A leucine on a helix of the target, the STAS domain-containing protein from Nocardia, is the meeting point for all three CDRs of this 125-residue nanobody.

Target sequence: MNADASPHPEEPDVHLRVTLRGESLDFAACLTSALVFVQEQQQRRYIDSVSVIPGATTGLDRLPNERLYEGP

Starting nanobody: DVQLVESGGGLVQPGGSLRLSCAASGRTDSILMTGWFRQAPGKEREFVVAIITINSSDDAVSLEGRFTISRDNAKNTVYLQINSLRPEDTAVYYCASIRRRRYGGRPLEEWFEYWGQGTLVTVSS

Here is the predicted structure of the unmutated complex.
């Protein structure tokens, strides 16, 4: 597997939209990493919102450090 | 357990707007993600949008210019604002939520454990 591969390739990838200080950033991530990312960021106040957008995730950068959020 | 109740559906003309609400009650502290699905007559249920929150209050999120999801954490309520309604938006809209992560690989819809009863949106021709 390449370093940029999903930590859980069997899971659906989702389009995450992360809003920071009024700016939106768009990533692909497996669903587990998306949920863990939010749980681990709960203590930080820099993220305004995280949304899951329908549609294909091809062409999106993967969530930075996605493997740190791969869960149990 | 978690209970979800949708409201705000109704009959509207094309070009109109509706705001759907999804009120959560019960053990809401375990909810990680809340979203909306819809099912048009004779069609499979499809994912519309979801929001995950990390704070006690969230801002509205605009997704395609017509759909905006937002959350009021104090009320444990998620909203879906639908503008410029079209006849193809006619459907039963369902609120659904994901609790703490415990699932393996499954299609996105199957991760949602709790579902509301649905609220009917009809856009007249």
């Amino acid at each position: 597997m390449n370093a940029d591969a999903s930590p859980h390739p069997e899971e659906p990838d989702v389009h995450l939209r992360v809003t920071l200080r009024g700016e939106s950033l768009d990533f692909a991530a497996c669903l587990t990493s998306a949920l863990v990312f939010v749980q681990e960021q709960q203590q930080r106040r820099y993220i305004d919102s995280v949304s899951v957008i329908p549609g294909a995730t091809t062409g999106l950068d993967r969530l930075p450090n996605e493997r740190l959020y791969e869960g149990p | 357990d978690v209970q979800l109740v949708e409201s705000g559906g109704g009959l509207v003309q094309p070009g109109g707007s509706l705001r759907l609400s999804c009120a959560a009650s019960g053990r809401t502290d375990s909810i990680l993600m809340t979203g909306w699905f819809r099912q048009a007559p004779g069609k499979e249920r499809e994912f519309v949008v979801a929001i995950i929150t990390i704070n006690s209050s969230d801002d509205a999120v605009s997704l395609e210019g017509r759909f905006t999801i937002s959350r009021d954490n104090a009320k444990n309520t998620v909203y879906l604002q639908i503008n410029s309604l079209r006849p193809e938006d006619t459907a039963v809209y369902y609120c659904a939520s994901i609790r703490r992560r415990r699932y393996g690989g499954r299609p996105l819809e199957e991760w949602f454990e709790y579902w509301g009863q649905g609220t009917l949106v009809t856009v007249s021709s």

That leucine is the target's L35, and the binder's L32, M33, I52 and R101 all lean on it. Alongside, CDR2 makes backbone hydrogen bonds to the target strand carrying V50 and V52, while CDR3 reaches the target's L31 and E11. Numbering is sequential along each chain, not an antibody scheme. The structures and binding effects here are all computed, and none comes from a bench experiment. Each variant is compared with the reference, meaning the best design so far.

I54F changes a CDR2 isoleucine that rests against the target's V38 and Q42. No effect on affinity is expected, so the reference stays. The phenylalanine keeps both partners and adds target I47, while the binder's I52 loses touch with target V52. There seems to be room for a ring here, but no net reward for it.

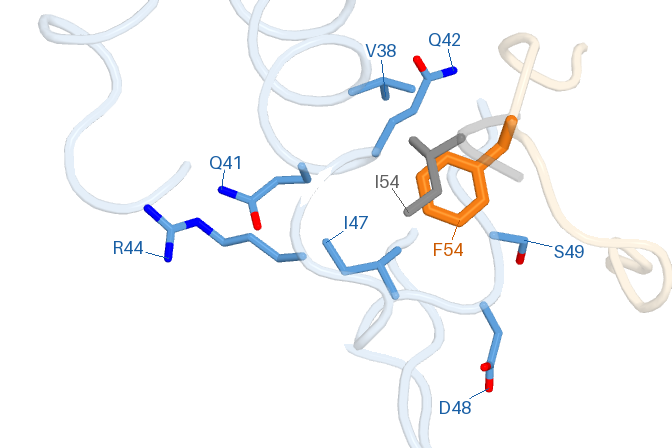
I54F beside target V38, Q42 and I47, with the old side chain in gray, the new one in orange and target residues in blue. Each close-up shows one of several predicted models, with close polar atoms joined by dashes; some don't hold up in repeat predictions, and the text doesn't count them.

R101I replaces a CDR3 arginine that lies against target L35. The predicted binding verdict is strongly unfavorable. Yet the isoleucine touches target T32, L35 and V36, and the binder's R102 and Y103 also pick up T32. The longer contact list doesn't explain the loss; perhaps the position needs arginine's reach or polar tip.

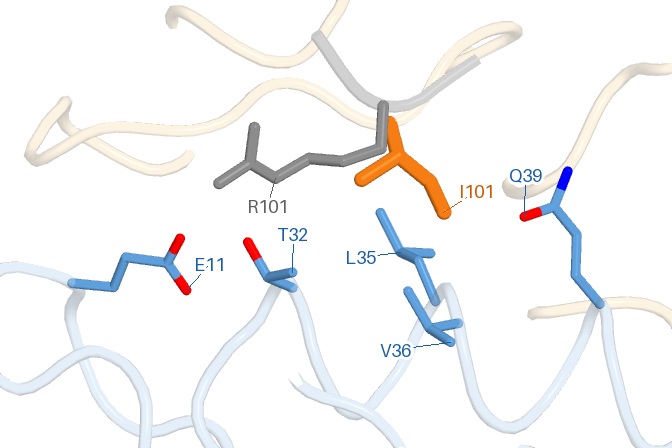
R101I with target T32, L35, V36 and Q39.

L32R alters a CDR1 leucine that also sits on target L35. Incorporating it is predicted to reduce affinity sharply. The variant has no reliable docked arrangement, so there are no new contacts to read. Trading leucine-on-leucine packing for a charged group is a plausible cause.

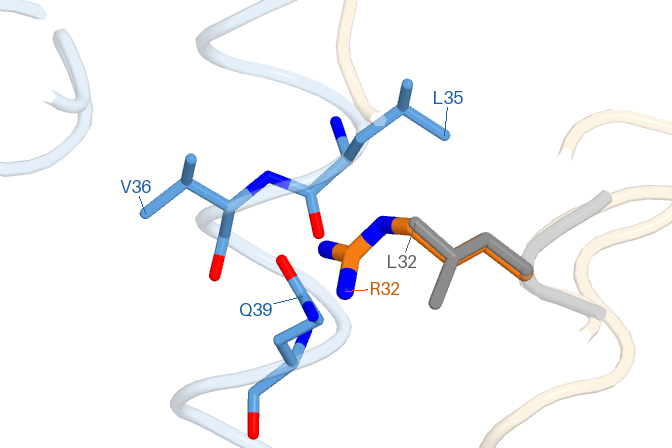
L32R laid onto the earlier design's pose, near target L35, V36 and Q39.

L108V shortens the CDR3 leucine that covers target L31. When it is introduced into the reference, modelled binding declines steeply, and the complex can't be placed with confidence. Valine is still hydrophobic, but it probably falls short of the surface that leucine reaches.

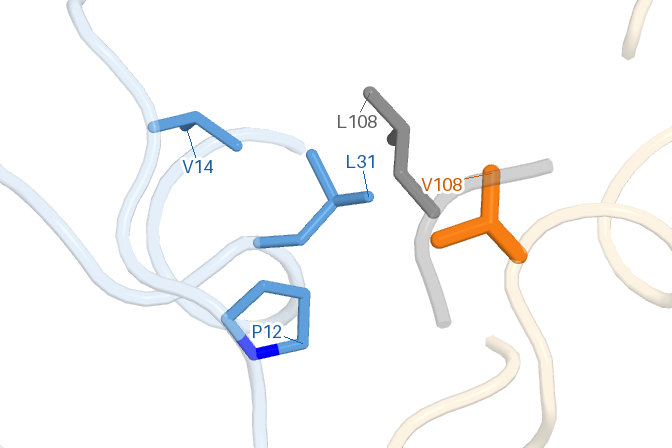
L108V with target P12, V14 and L31.

I98Y puts a tyrosine at a CDR3 position that only grazes target L31 and L35. Following this substitution, predicted binding is greatly reduced, with no trustworthy pose. Light contact need not mean spare room: a large ring could crowd the helix or disturb the base of the binder's own loop.

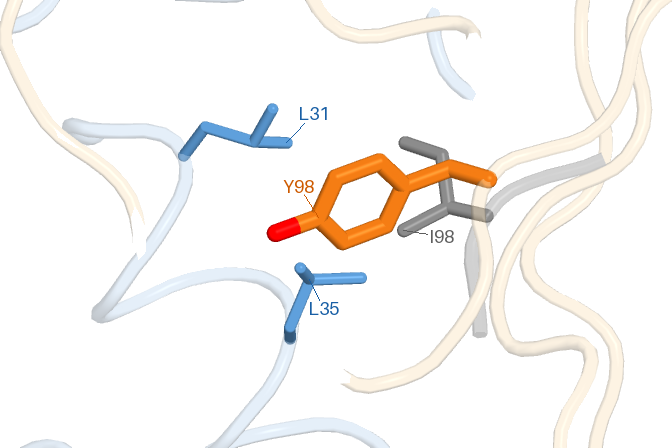
I98Y near target L31 and L35.

A50L enlarges a CDR2 alanine whose backbone hydrogen-bonds to that of target V52. The expected effect on affinity is severely detrimental, and the docking becomes uncertain. Leucine has the same backbone groups to offer, so the likely trouble is its bulk, which may keep the two strands from lying close together.

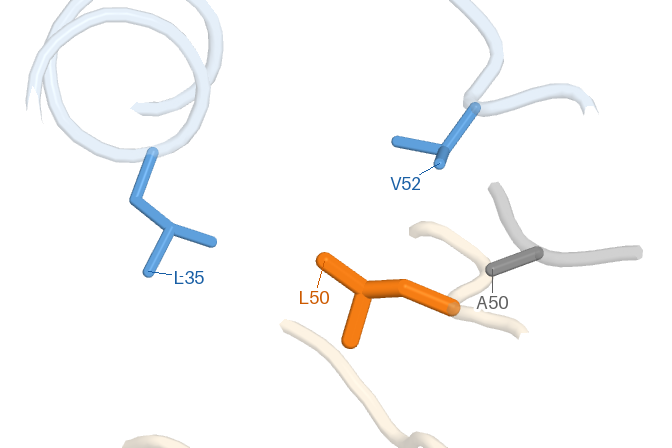
A50L next to target L35 and V52.

L32K returns to the CDR1 leucine on target L35, this time with lysine. The computed verdict on binding is very unfavorable, again without a dependable pose. Two long, positive side chains have now fared alike here, which suggests that this hydrophobic contact takes poorly to such residues.

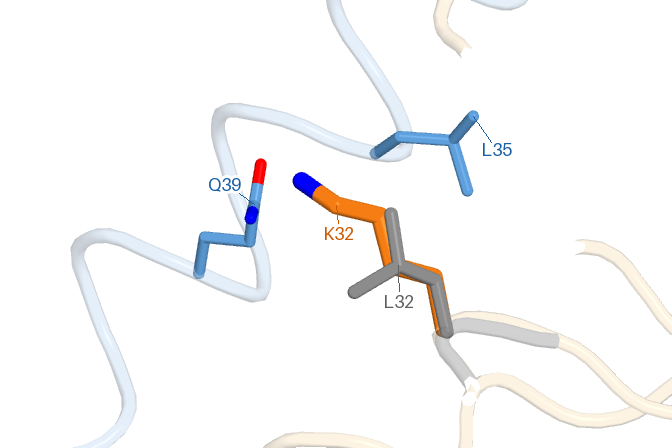
L32K laid onto the earlier design's pose, near target L35 and Q39.

T53V swaps a hydroxyl for a methyl on a CDR2 residue that just brushes target V38. Incorporating it is expected to reduce affinity. The valine packs against target V38 and Q42 and makes a backbone hydrogen bond to target V50, so the contacts don't account for the drop. The hydroxyl may help the loop hold its shape or stay solvated.

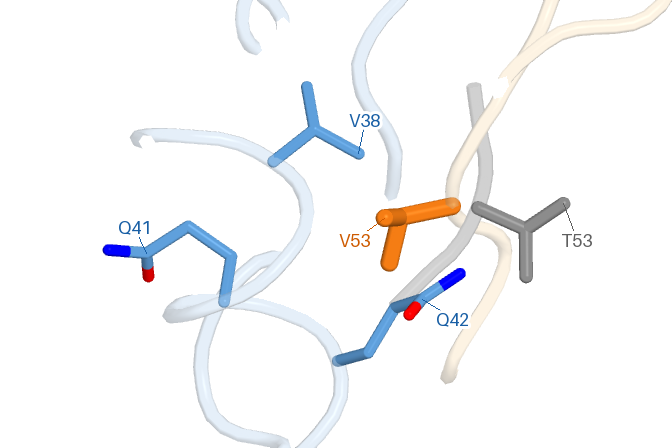
T53V with target V38, Q41 and Q42.

I51P changes a CDR2 residue in only marginal contact with target V50 and S51. With it in the reference, predicted binding declines drastically, and no convincing complex emerges. The position lies between the binder's A50 and I52, both of which pair with the target's backbone. Proline lacks an amide hydrogen and restricts the chain, so it probably distorts that stretch.

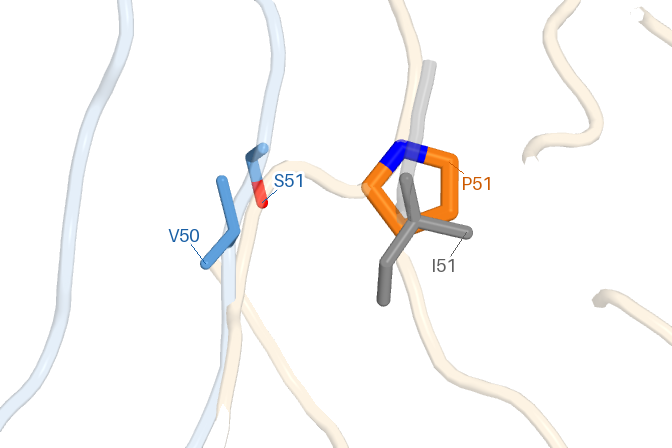
I51P laid onto the earlier design's pose, beside target V50 and S51.

P107D replaces a CDR3 proline at the fringe of the interface, where it skims target P12. Following this substitution, modelled binding is enhanced, and the variant becomes the reference. The aspartate itself has hardly more to do with P12 than the proline did. The gain shows up at the binder's Y103, which now packs against target E10 and E11 and hydrogen-bonds to the E10 backbone. The effect looks indirect: removing proline's constraint, or adding an acid to an arginine-rich loop, may let CDR3 settle differently.

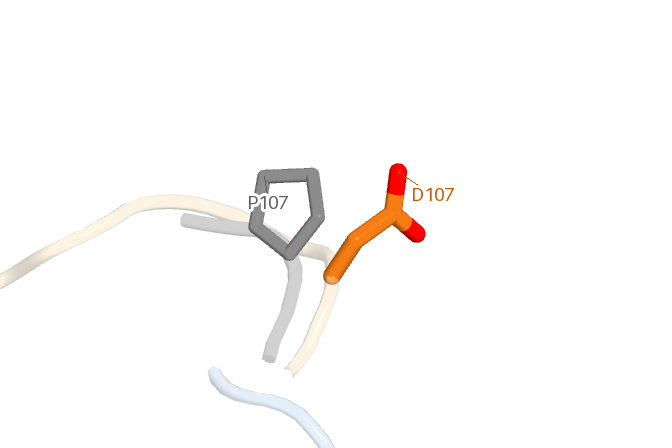
P107D, with no target residue close enough to be drawn.

I54R is made on this new reference, where the CDR2 isoleucine contacts target V38, I47, S49 and V50. No effect on affinity is predicted, and the substitution is not kept. The arginine lies along target Q42 and hydrogen-bonds to the backbone of target R44, I47 and D48. The pose shifts, bringing CDR1 onto target Q42 and V38, but the binder's M33 leaves L35, R101 leaves V36 and Y103 loses its hydrogen bond. Gains and losses apparently cancel, and as with phenylalanine, the position looks tolerant.

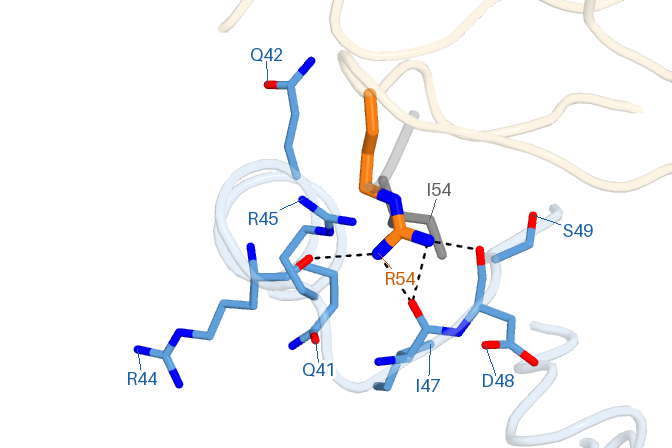
I54R near target Q42, R44, I47 and D48, with the old binder laid onto the new pose.

L108K puts a lysine in place of the CDR3 leucine, which now spans target P12 and L31. The predicted binding verdict is heavily unfavorable. The lysine touches target V14 instead. Some contacts appear elsewhere, but the binder's M33 comes off target L35 and V52, and I54 comes off V38. Taken with the valine result, this suggests that the position needs both leucine's length and its nonpolar end.

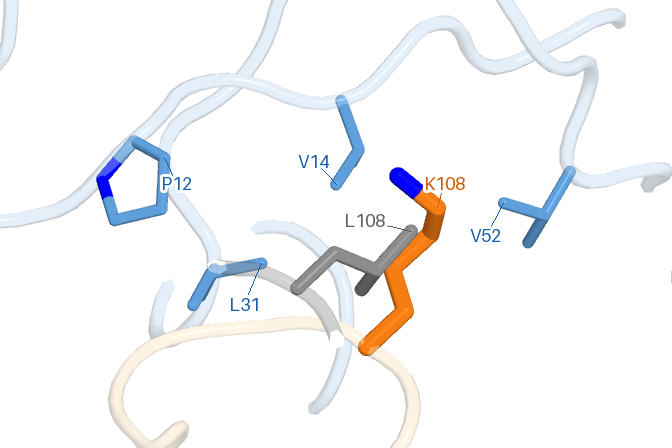
L108K with target P12, V14, L31 and V52.

R101P removes the CDR3 arginine, which in this reference packs along target L35 and V36 and hydrogen-bonds to Q39. Incorporating it is predicted to cost a great deal of affinity. Proline retains only L35, while the binder's Y103 loses its bond to target E10 and L108 slips off P12. Proline may bend the loop, but isoleucine did badly too, so the shared explanation is more likely the loss of a long side chain with a polar, charged end.

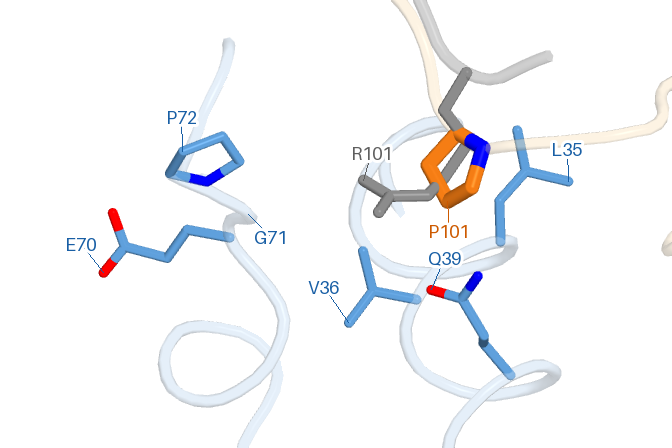
R101P with target L35, V36, Q39 and P72.

M33I changes the CDR1 methionine that bridges target L35 on the helix and V52 on the strand. When it enters the reference, computed binding declines. Isoleucine holds L35 but not V52. The binder's A50 picks up that valine, yet I54 loses target I47, R101 loses V36 and Y103 loses its hydrogen bond. A shorter, branched side chain seems unable to span the gap.

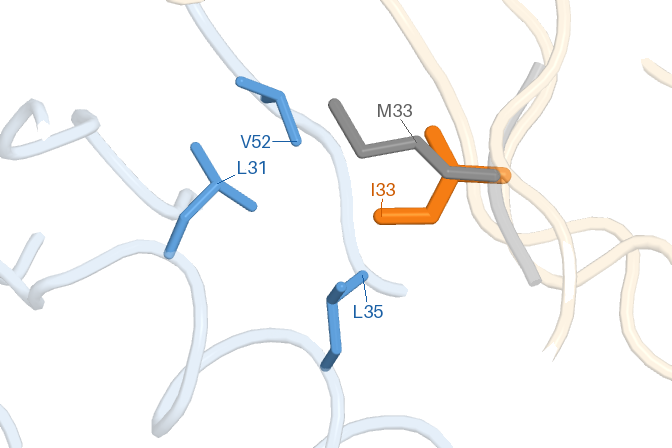
M33I with target L31, L35 and V52.

M33V trims the same bridge between target L35 and V52 further. Following the substitution, predicted binding is reduced. Valine scarcely reaches L35 and misses V52, and the binder's Y103 no longer packs against target E10. Both replacements are hydrophobic, so methionine's advantage is probably its length and flexibility.

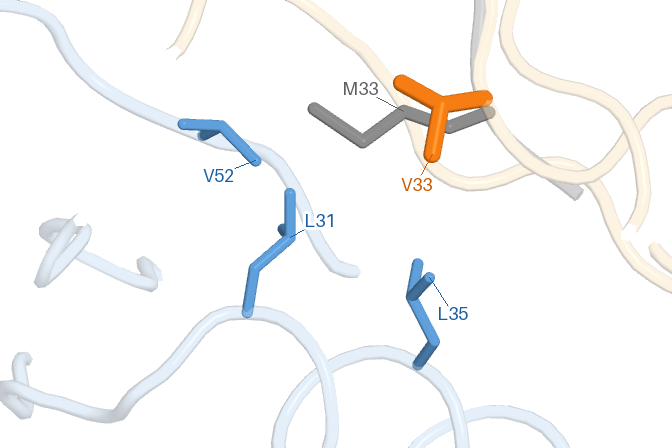
M33V with target L31, L35 and V52.

S56R lengthens a CDR2 serine that makes only glancing contact with target D48. The predicted effect on affinity is beneficial, and this variant becomes the reference. The arginine packs on target Y46 and hydrogen-bonds to the I47 backbone; despite the nearby acid, no salt bridge to D48 appears. Elsewhere the binder's M33 gains target L31, N55 bonds to Q42 and S62 bonds to S51, while I54, V61 and L63 give up packing on target V38, S51 and I53, respectively. Arginine's reach probably anchors CDR2 to this target loop, though the surrounding adjustments may contribute.

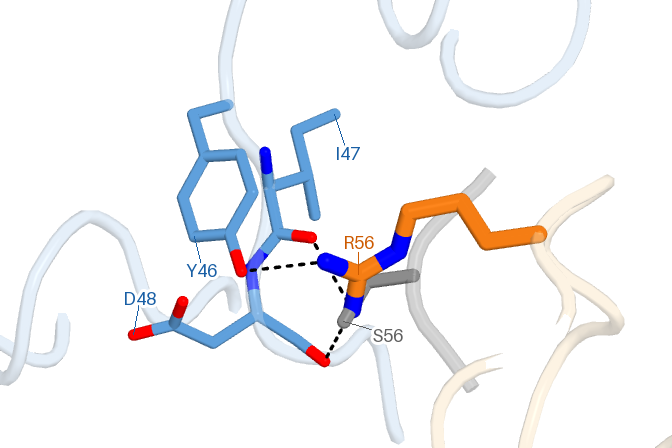
S56R beside target Y46, I47 and D48, with the old binder laid onto the new pose.

The best design overall is S56R/P107D. It is predicted to bind far better than the starting nanobody, and its interface is modelled with confidence.

Final sequence: DVQLVESGGGLVQPGGSLRLSCAASGRTDSILMTGWFRQAPGKEREFVVAIITINRSDDAVSLEGRFTISRDNAKNTVYLQINSLRPEDTAVYYCASIRRRRYGGRDLEEWFEYWGQGTLVTVSS

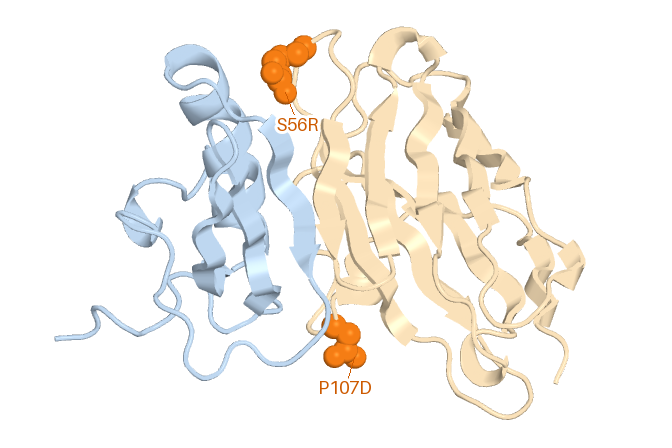
The whole final complex, with the target in pale blue, the binder in pale orange and the side chains that differ from the start as orange spheres.

For this target, the predictions favor a well-fitted hydrophobic core over its L31, L35 and V52. On the binder, that means leucine at 32, a long, flexible methionine at 33 and leucine at 108, with isoleucine preferred to tyrosine at 98. R101 appears to suit the helix by laying its stem on target L35 and V36 and offering its tip to Q39. CDR2 pairs with the target's strand through A50 and I52, which calls for a small residue at 50 and no proline at 51. The binder's I52, F47 and W111 also pack against the target, but were never varied.

The predicted gains lie at the rim, at positions that began with little contact. Arginine at binder position 56 reaches target Y46 and I47, and aspartate at 107 seems to help Y103 meet target E10 and E11. Position 54 accepts isoleucine, phenylalanine or arginine about equally, while 53 prefers threonine to valine. The predictions argue against positive charge at 32 or 108, shorter side chains at 33, 101 or 108, and counting on extra contacts alone to improve a design.